A tryptophan, the only one in the site, lies on a strand of the target, a DUF2845 domain-containing protein from Pseudomonadaceae. The same site takes in a helix bearing two leucines and several loops with acidic side chains. The binder is a 121-residue nanobody (VHH). All structures and binding effects here are predicted by computation, and none has been measured.

Target sequence: MQLTRNAVTLLVTAVLAVINTSAYASMRCSNGIISEGDSTLVVLDKCGEPASSQTIPPVIGANGLPQNNSVTIENWVYGPDNGASRYLKFIDGKLVKIETRR

Starting nanobody: QLQLVESGGGLVQAGGSMRLSCAASGTFSLYSVGWHRQAPGKQRELVARIIGDITAYDDSVKGRFTISRDNTKNTVYLQMNSLKVEDTAVYYCAARPRTTGGGHGPLPYYWGQGTQVTVSS

Backbone model:
């Protein structure tokens, strides 16, 4: 009956190995590839200066402190290159969205 | 060719402040400028960058370090506050030609000679 235990152990191990993949949006820049989760520093280093940028600061309450769940949003635009522009959104300095628009 | 000279490094106690300067032989506004550091036995790392009006920082220095530029003096500064022993490194100023609307292809860096910053406990 040792063969049935070893067979079950191998099957469980193989199944667990298959389920751990995720895909994140990425973008090729002149000095490397950027991905969701990258900081503004990394993106600026690899991609250079955006064509435009906008910073939306946290909402500040009457006590002079940020309201709960208020974040800094940065929106950067790269391009157009070959008719396409890339729109990058950062929340608290981390890249969360890359969108291509023509 | 752009030439860069760092200054302002030295010895400082933990919790202290120091301002590094990077003077350029050419018009700095045409460049993306970064501060890098290299601690003993570690790889050189980028800690801050300025391009136009955009600044960015490594998480290890965010809130403590401020990069700025004075175009009338052709100088970029790194103001370092709340210094820690782990900030001990040689600090290098580096510049790369600025591109607008998105960079294309690798561009050459111009490097300064470095200035030592030592933070004692």
């Amino acid at each position: 009956m040792q063969l049935t235990r070893n067979a079950v152990t191998l099957l469980v191990t193989a199944v667990l190995a298959v389920i751990n993949t995720s895909a994140y949006a990425s973008m090729r820049c002149s000095n490397g590839i950027i991905s969701e989760g990258d900081s503004t520093l990394v993106v600026l280093d690899k991609c250079g200066e955006p064509a435009s940028s906008q910073t939306i600061p946290p909402v500040i309450g009457a006590n002079g402190l940020p309201q709960n769940n208020s974040v800094t949003i940065e929106n950067w635009v790269y391009g157009p290159d070959n008719g396409a522009s890339r729109y990058l959104k950062f929340i608290d300095g981390k890249l969360v969205k890359i969108e291509t628009r023509r | 060719q752009l030439q860069l000279v760092e200054s302002g490094g030295g010895l400082v106690q933990a919790g202290g402040s120091m301002r590094l300067s990077c003077a350029a032989s050419g018009t700095f506004s045409l460049y993306s400028v970064g501060w890098h550091r290299q601690a003993p036995g570690k790889q050189r790392e980028l800690v801050a960058r300025i391009i136009g009006d955009i600044t960015a920082y490594d998480d290890s220095v965010k809130g403590r370090f401020t990069i700025s530029r004075d175009n009338t003096k052709n100088t970029v500064y790194l103001q370092m506050n709340s210094l820690k022993v782990e900030d001990t490194a040689v600090y290098y100023c580096a510049a790369r030609p600025r591109t607008t609307g998105g960079g294309h292809g690798p561009l050459p860096y111009y490097w300064g000679q470095g200035t030592q910053v030592t933070v004692s406990s």

Numbering runs sequentially along each chain and follows no antibody scheme. At the start, the nanobody's CDR2 covers that tryptophan, Trp76, and the target's helix residues Thr40, Leu41 and Leu44, while CDR3 reaches the target's Asp45, Glu49 and Gly79. Each variant edits the current lead, which at first is the starting nanobody.

## Variant I51R

I51R replaces Ile51 in CDR2, which rests against the target's Leu44, Gly48 and Glu49. As a result of this edit, predicted affinity decreases sharply. The variant cannot be placed reliably on the target. Although Glu49 offers an opposite charge, arginine is probably too long and polar for the space beside Leu44.

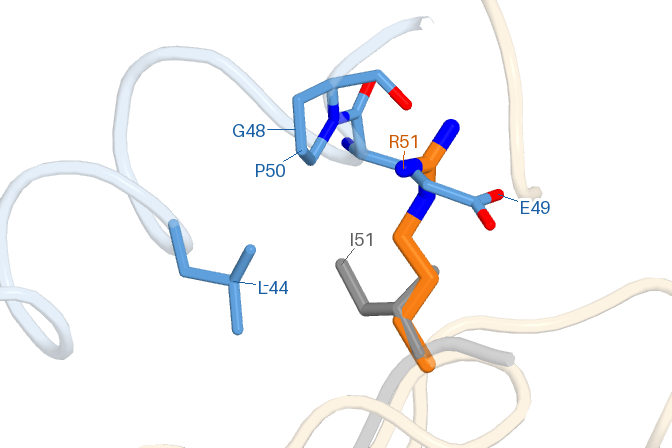
I51R laid onto the earlier pose, with the old side chain gray, the new one orange, and target residues Leu44, Gly48, Glu49 and Pro50 blue. In every panel, a dashed line is a polar contact in that particular model; the description keeps to bonds found in a majority of the models.

## Variant G103N/G105E

G103N/G105E changes two CDR3 glycines, each just grazing the target's Ser30. Predicted binding stays about where it was, and the pair is not kept. Asn103 brushes the target's Arg28 and Ser30, and Glu105 its Ser30 and Asn31, apparently too lightly to matter.

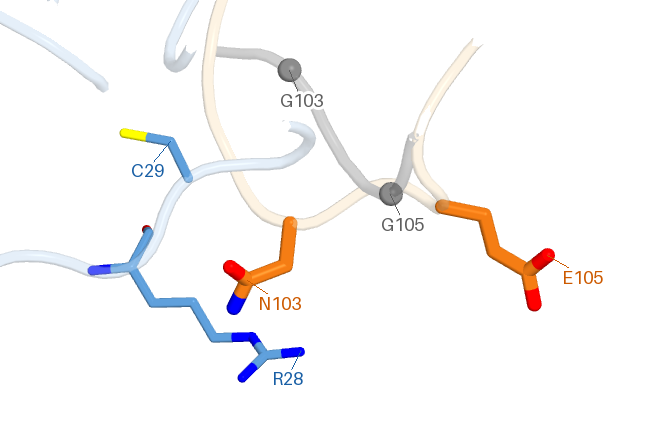
G103N/G105E with target residues Arg28 and Cys29, the old binder laid onto the new pose.

## Variant A56E/H104R

A56E/H104R alters Ala56 in CDR2, seated against the target's Thr40 and Leu41, and His104 in CDR3, which skims the target's Ser30 and Asp81. Carrying both edits, the nanobody is predicted to bind far more weakly than the current lead. No dependable complex emerges. Pressing a charge against the helix is a plausible cause, though Arg104 may contribute.

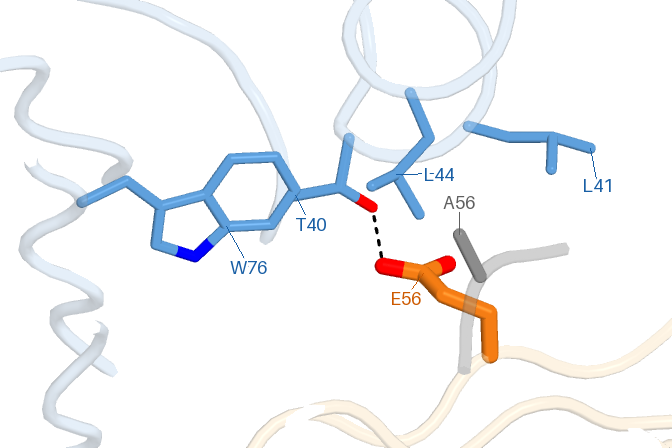
A56E with target residues Thr40, Leu41, Leu44 and Trp76.

## Variant A56L/G105L

A56L/G105L puts leucine in place of both Ala56, on the target's Thr40 and Leu41, and Gly105, near its Ser30. Judged against the current lead, the pair confers greatly diminished binding in the prediction. The binding geometry is left uncertain. Leucine is uncharged, so if position 56 is responsible, bulk alone may be enough to disrupt the fit.

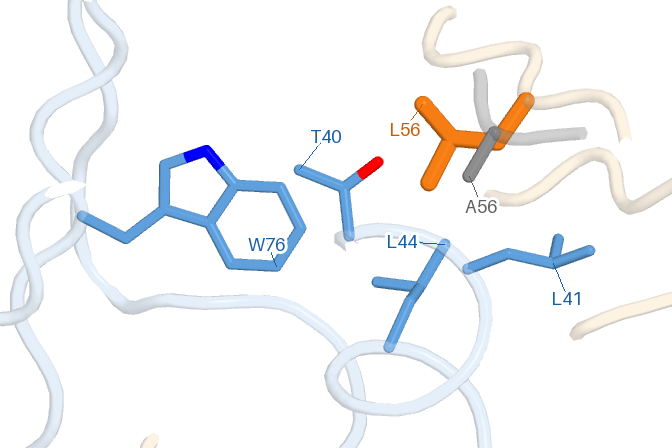
A56L with target residues Thr40, Leu41, Leu44 and Trp76.

## Variant Y57S

Y57S removes the ring of Tyr57, a CDR2 residue in marginal contact with the target's Leu41. Computed affinity holds after this edit, and the current lead stays. Ser57 meets Leu41 just as faintly, suggesting that the ring adds little to the interface.

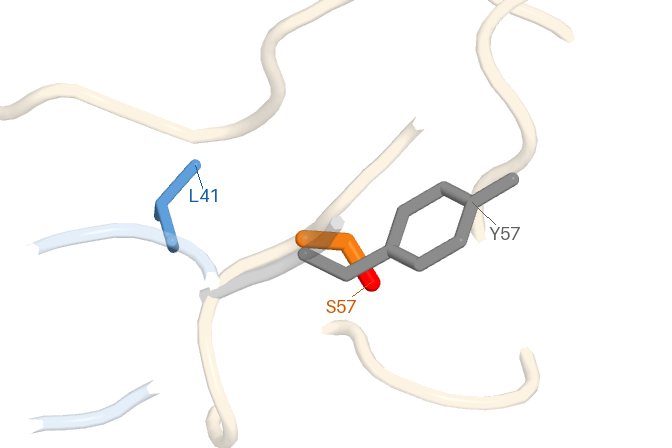
Y57S with target residue Leu41.

## Variant I51K/H104W

I51K/H104W replaces Ile51, against the target's Leu44, Gly48 and Glu49, and His104, loosely beside its Ser30 and Asp81. With this pair, predicted binding goes down.

Lys51 forms a salt bridge with the target's Glu49, and Trp104 makes a backbone hydrogen bond to its Ser30. The nanobody shifts: its Ser32 bonds to Glu49, its Arg49 switches salt bridges from the target's Asp45 to Glu49, and its Ile54 leaves the target's Leu44 and Pro50. The new polar contacts seem not to repay the lost nonpolar packing, though neither edit is tested alone.

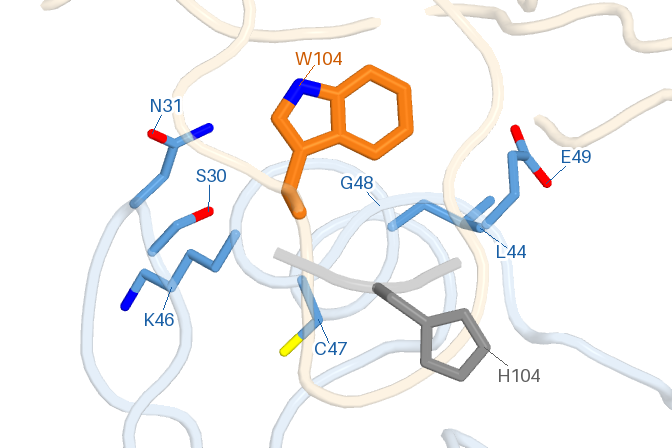
H104W with target residues including Ser30, Asn31 and Glu49, the old binder laid onto the new pose.

## Variant A56Q/R98F

A56Q/R98F changes Ala56, next to the target's Thr40 and Leu41, and Arg98 in CDR3, which forms a salt bridge with the target's Glu49. Carrying these edits, the nanobody is expected to be a much weaker binder than the current lead. It finds no convincing position. Crowding at the helix, loss of the charge pair, or both could be responsible.

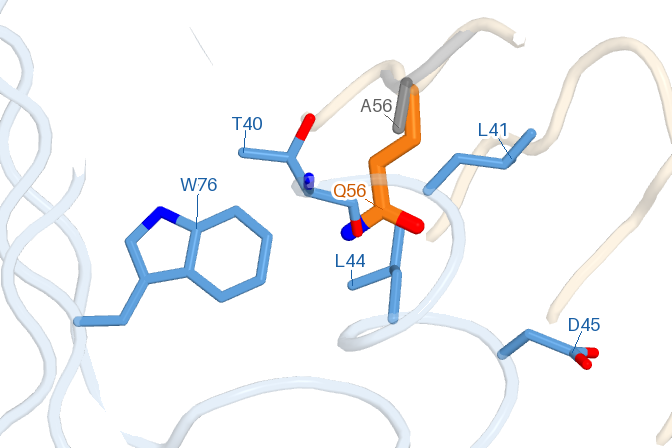
A56Q laid onto the earlier pose, with target residues Thr40, Leu41, Leu44, Asp45 and Trp76.

## Variant R98Y/G101I

R98Y/G101I replaces Arg98, the partner of the target's Glu49, and Gly101 in CDR3, whose backbone hydrogen bonds to that of the target's Gly79. Relative to the current lead, the pair confers much poorer modelled binding. There is no trustworthy structure to inspect. Tyrosine cannot keep the salt bridge, and branched isoleucine may restrict a loop shape that glycine allows.

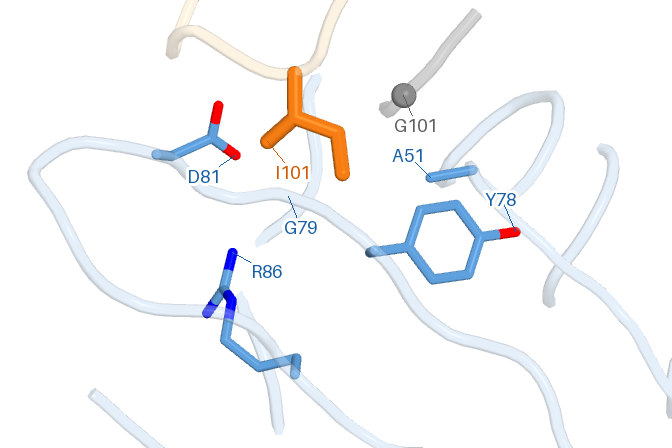
G101I laid onto the earlier pose, with target residues including Tyr78, Gly79 and Asp81.

## Variant A56V/G101R

A56V/G101R enlarges Ala56, against the target's Thr40 and Leu41, and Gly101, bonded to its Gly79. As a result, predicted affinity falls steeply. The arrangement of the complex is unresolved. Glutamate, leucine, glutamine and now valine at position 56 all accompany large losses, which suggests a tight space, although each comes with a second edit.

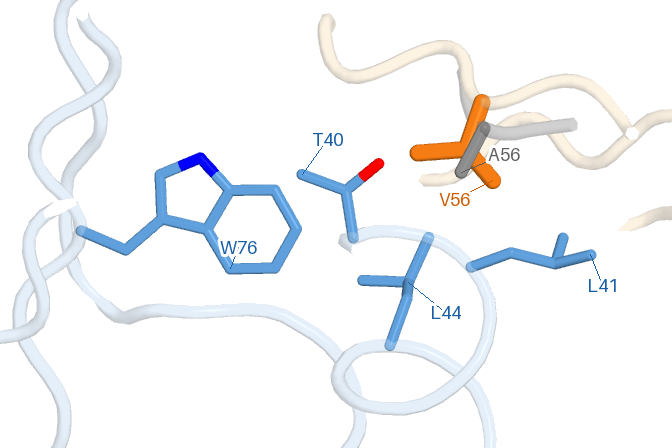
A56V with target residues Thr40, Leu41, Leu44 and Trp76.

## Variant Y57N/G101A

Y57N/G101A changes Tyr57, at the fringe of the target's Leu41, and Gly101, the backbone partner of its Gly79. Computed binding stays put, and the edits are set aside. Asn57 still grazes Leu41, while Ala101 gives up the hydrogen bond and only brushes the target's Cys47 and Tyr78. That bond appears dispensable here, and a small side chain is tolerated at position 101.

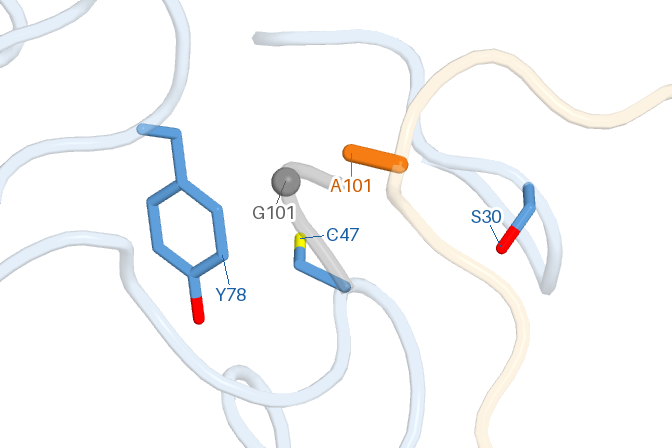
G101A with target residues Ser30, Cys47 and Tyr78, the old binder laid onto the new pose.

## Variant R98Y/G101V

R98Y/G101V again replaces Arg98 and Gly101, which hold the target's Glu49 and Gly79 respectively. So edited, the nanobody is predicted to be far weaker than the current lead. No reliable binding mode is found. Every variant lacking Arg98 fares badly, consistent with an important salt bridge, but branching at Val101 could also be at fault.

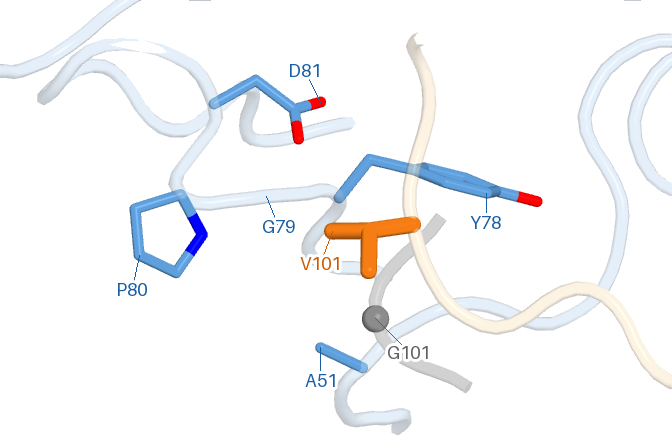
G101V laid onto the earlier pose, with target residues including Tyr78, Gly79 and Pro80.

## Variant I51W

I51W substitutes a large aromatic ring for Ile51, which meets the target's Leu44, Gly48 and Glu49. Judged against the current lead, it confers severely reduced predicted binding. Its placement is too uncertain to read contacts from. Taken with arginine and lysine, tryptophan suggests that this position needs a side chain that is compact as well as nonpolar.

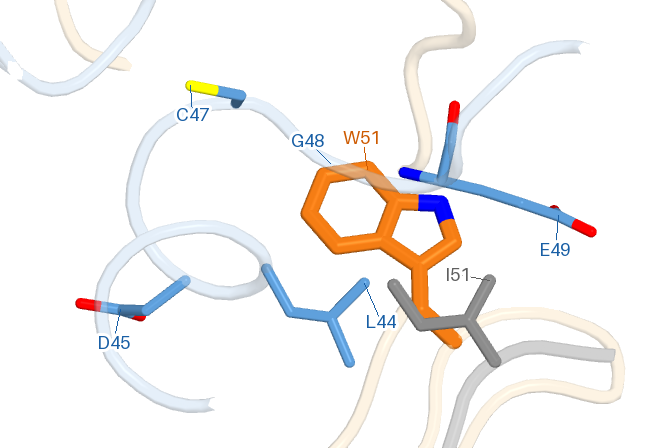
I51W with target residues Leu44, Asp45, Cys47, Gly48 and Glu49.

## Variant G102H

G102H adds a side chain at Gly102 in CDR3, which lightly touches the target's Cys47, Glu49 and Tyr78. As a result of this edit, predicted affinity increases, and the variant becomes the current lead.

His102 settles against the target's Asp81, and the nanobody's Thr99 and Gly101 gain hydrogen bonds to the target's Ser30, the latter backbone to backbone. Histidine's polar ring suits an acidic neighbour and probably helps anchor the glycine-rich loop.

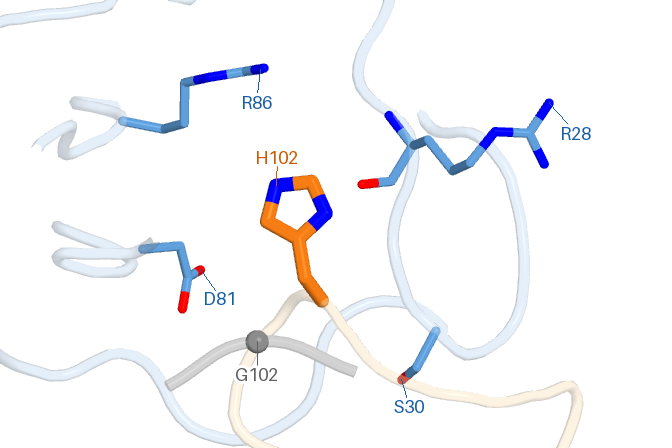
G102H with target residues Arg28, Ser30, Asp81 and Arg86, the old binder laid onto the new pose.

## Variant H102N

H102N exchanges His102, resting on the target's Asp81, for a smaller polar residue. Modelled binding goes down, so histidine stays. Asn102 only skims the target's Ser30, and the nanobody's Gly101 loses its backbone bond to that serine. Polarity alone seems insufficient without the ring's reach and surface.

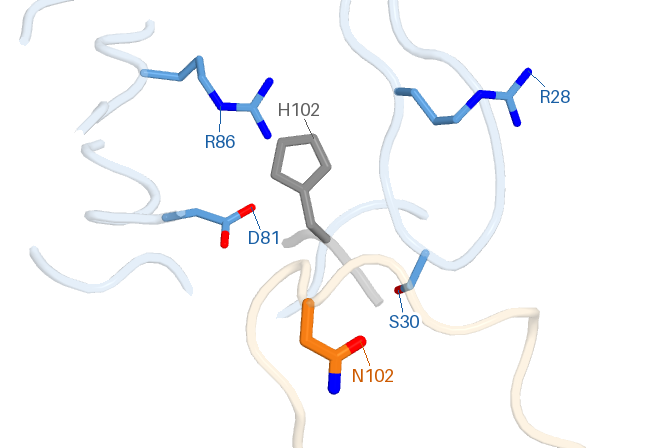
H102N with target residues Arg28, Ser30, Asp81 and Arg86.

## Variant G105E/Y109D

G105E/Y109D makes two CDR3 positions acidic: Gly105, grazing the target's Ser30, and Tyr109, hydrogen bonded to its Asp45. Carrying the pair, the nanobody is predicted to bind more strongly than the current lead, and both edits are carried forward with G102H.

Neither new residue keeps a stable contact with the target. The nanobody's Arg96 gains a hydrogen bond to the backbone of Asp45 and leaves the target's Asn31, while its Thr99 and Leu107 lose bonds to Ser30 and Asn31 respectively. These contacts do not readily explain the gain, and neither edit can be credited alone.

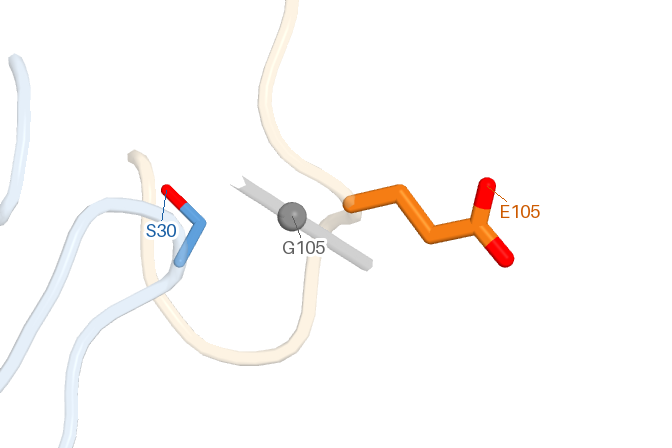
G105E with target residue Ser30.

## Variant F28L/R96H

F28L/R96H changes Phe28 in CDR1, which has no lasting target contact, and Arg96 in CDR3, which holds the target's Asp45 by a salt bridge and a hydrogen bond to its backbone. Judged against the current lead, the pair confers improved predicted binding, and this variant takes over.

Neither Leu28 nor His96 engages the target steadily, but the nanobody repositions. Its Arg49 trades the Asp45 salt bridge for packing against the target's Leu41 and a hydrogen bond to the Leu44 backbone. Its Ile54 moves from Leu44 to the target's Ser53, and its Ile51 leaves the target's Gly48. Releasing Asp45 may allow a better overall fit, though the two edits cannot be separated.

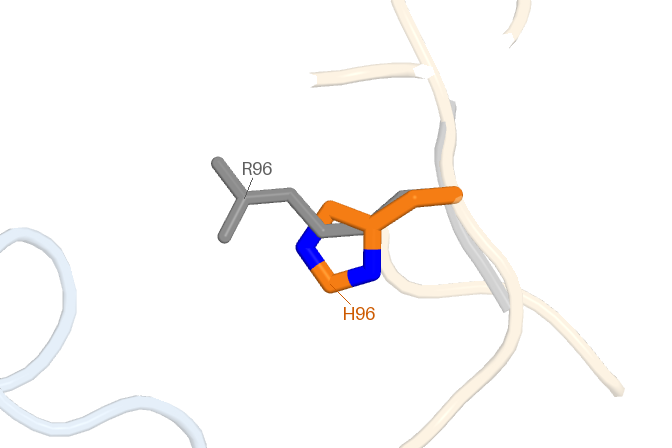
R96H, with the old binder laid onto the new pose and no target residue close enough to draw.

## Variant H102I

H102I replaces His102, which now lies against the target's Gly79 and Asp81 and hydrogen bonds to the latter. As a result, computed affinity drops sharply, and the current lead stands.

Ile102 merely brushes the target's Ser30. The nanobody's His104 picks up the target's Asn31, but its Arg49 loses the Leu41 packing and Leu44 bond, and its Arg98 no longer packs against the target's Glu49. Like asparagine, isoleucine fails to hold Asp81, which suggests that both the shape and the polarity of histidine matter.

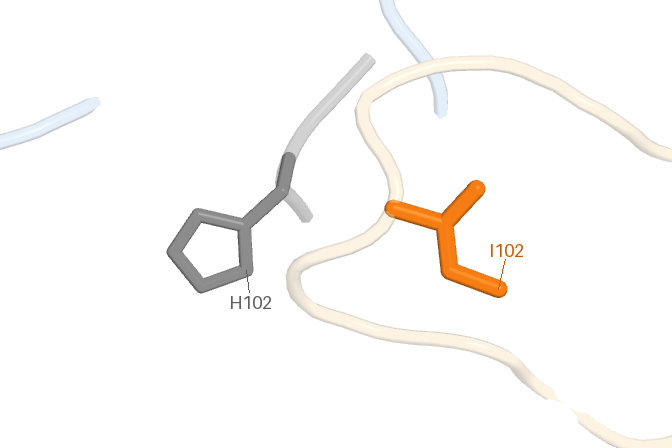
H102I, with the old binder laid onto the new pose and no target residue near enough to show.

## The resulting design

The best design overall is F28L/R96H/G102H/G105E/Y109D. It is predicted to bind far better than the starting nanobody, and its interface is modelled with confidence.

Final sequence: QLQLVESGGGLVQAGGSMRLSCAASGTLSLYSVGWHRQAPGKQRELVARIIGDITAYDDSVKGRFTISRDNTKNTVYLQMNSLKVEDTAVYYCAAHPRTTGHGHEPLPDYWGQGTQVTVSS

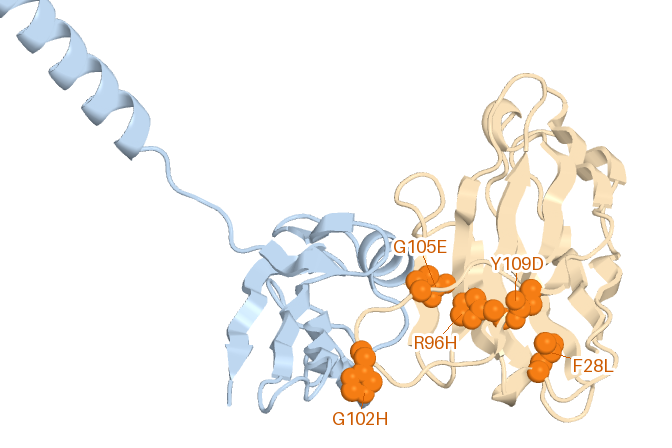
The whole final complex, with the target pale blue, the nanobody pale orange and the side chains that differ from the start as orange spheres.

## What this target wants

The predictions favor compact nonpolar side chains over the target's helix. On the binder, Ile51 fits against the target's Leu44 and Glu49, and Ala56 against its Thr40 and Leu41. Several unedited binder residues complete this face, though their importance is untested: Leu46 and Arg49 meet the target's Leu41, Ile54 covers its Pro50, Ser53 and Trp76, and Asp59 and Lys62 bond to its Lys94 and Asp92 respectively.

In CDR3, the predictions favor arginine at 98 opposite the target's Glu49, a small residue at 101, and histidine at 102 against the target's Asp81. Histidine has the clearest support, since single edits isolate it. Binder residues 103 to 105 add backbone hydrogen bonds to the target's Ser30, Asn31 and Cys47. Glu105 with Asp109, and Leu28 with His96, are supported only as pairs, while position 57 accepts smaller polar residues. A salt bridge to the target's Asp45 appears unnecessary.

The predictions argue against long charged or bulky aromatic residues at binder position 51, and against asparagine or isoleucine at 102. Less certainly, because the edits come in pairs, they also disfavor anything larger than alanine at 56 or 101 and an aromatic ring in place of Arg98.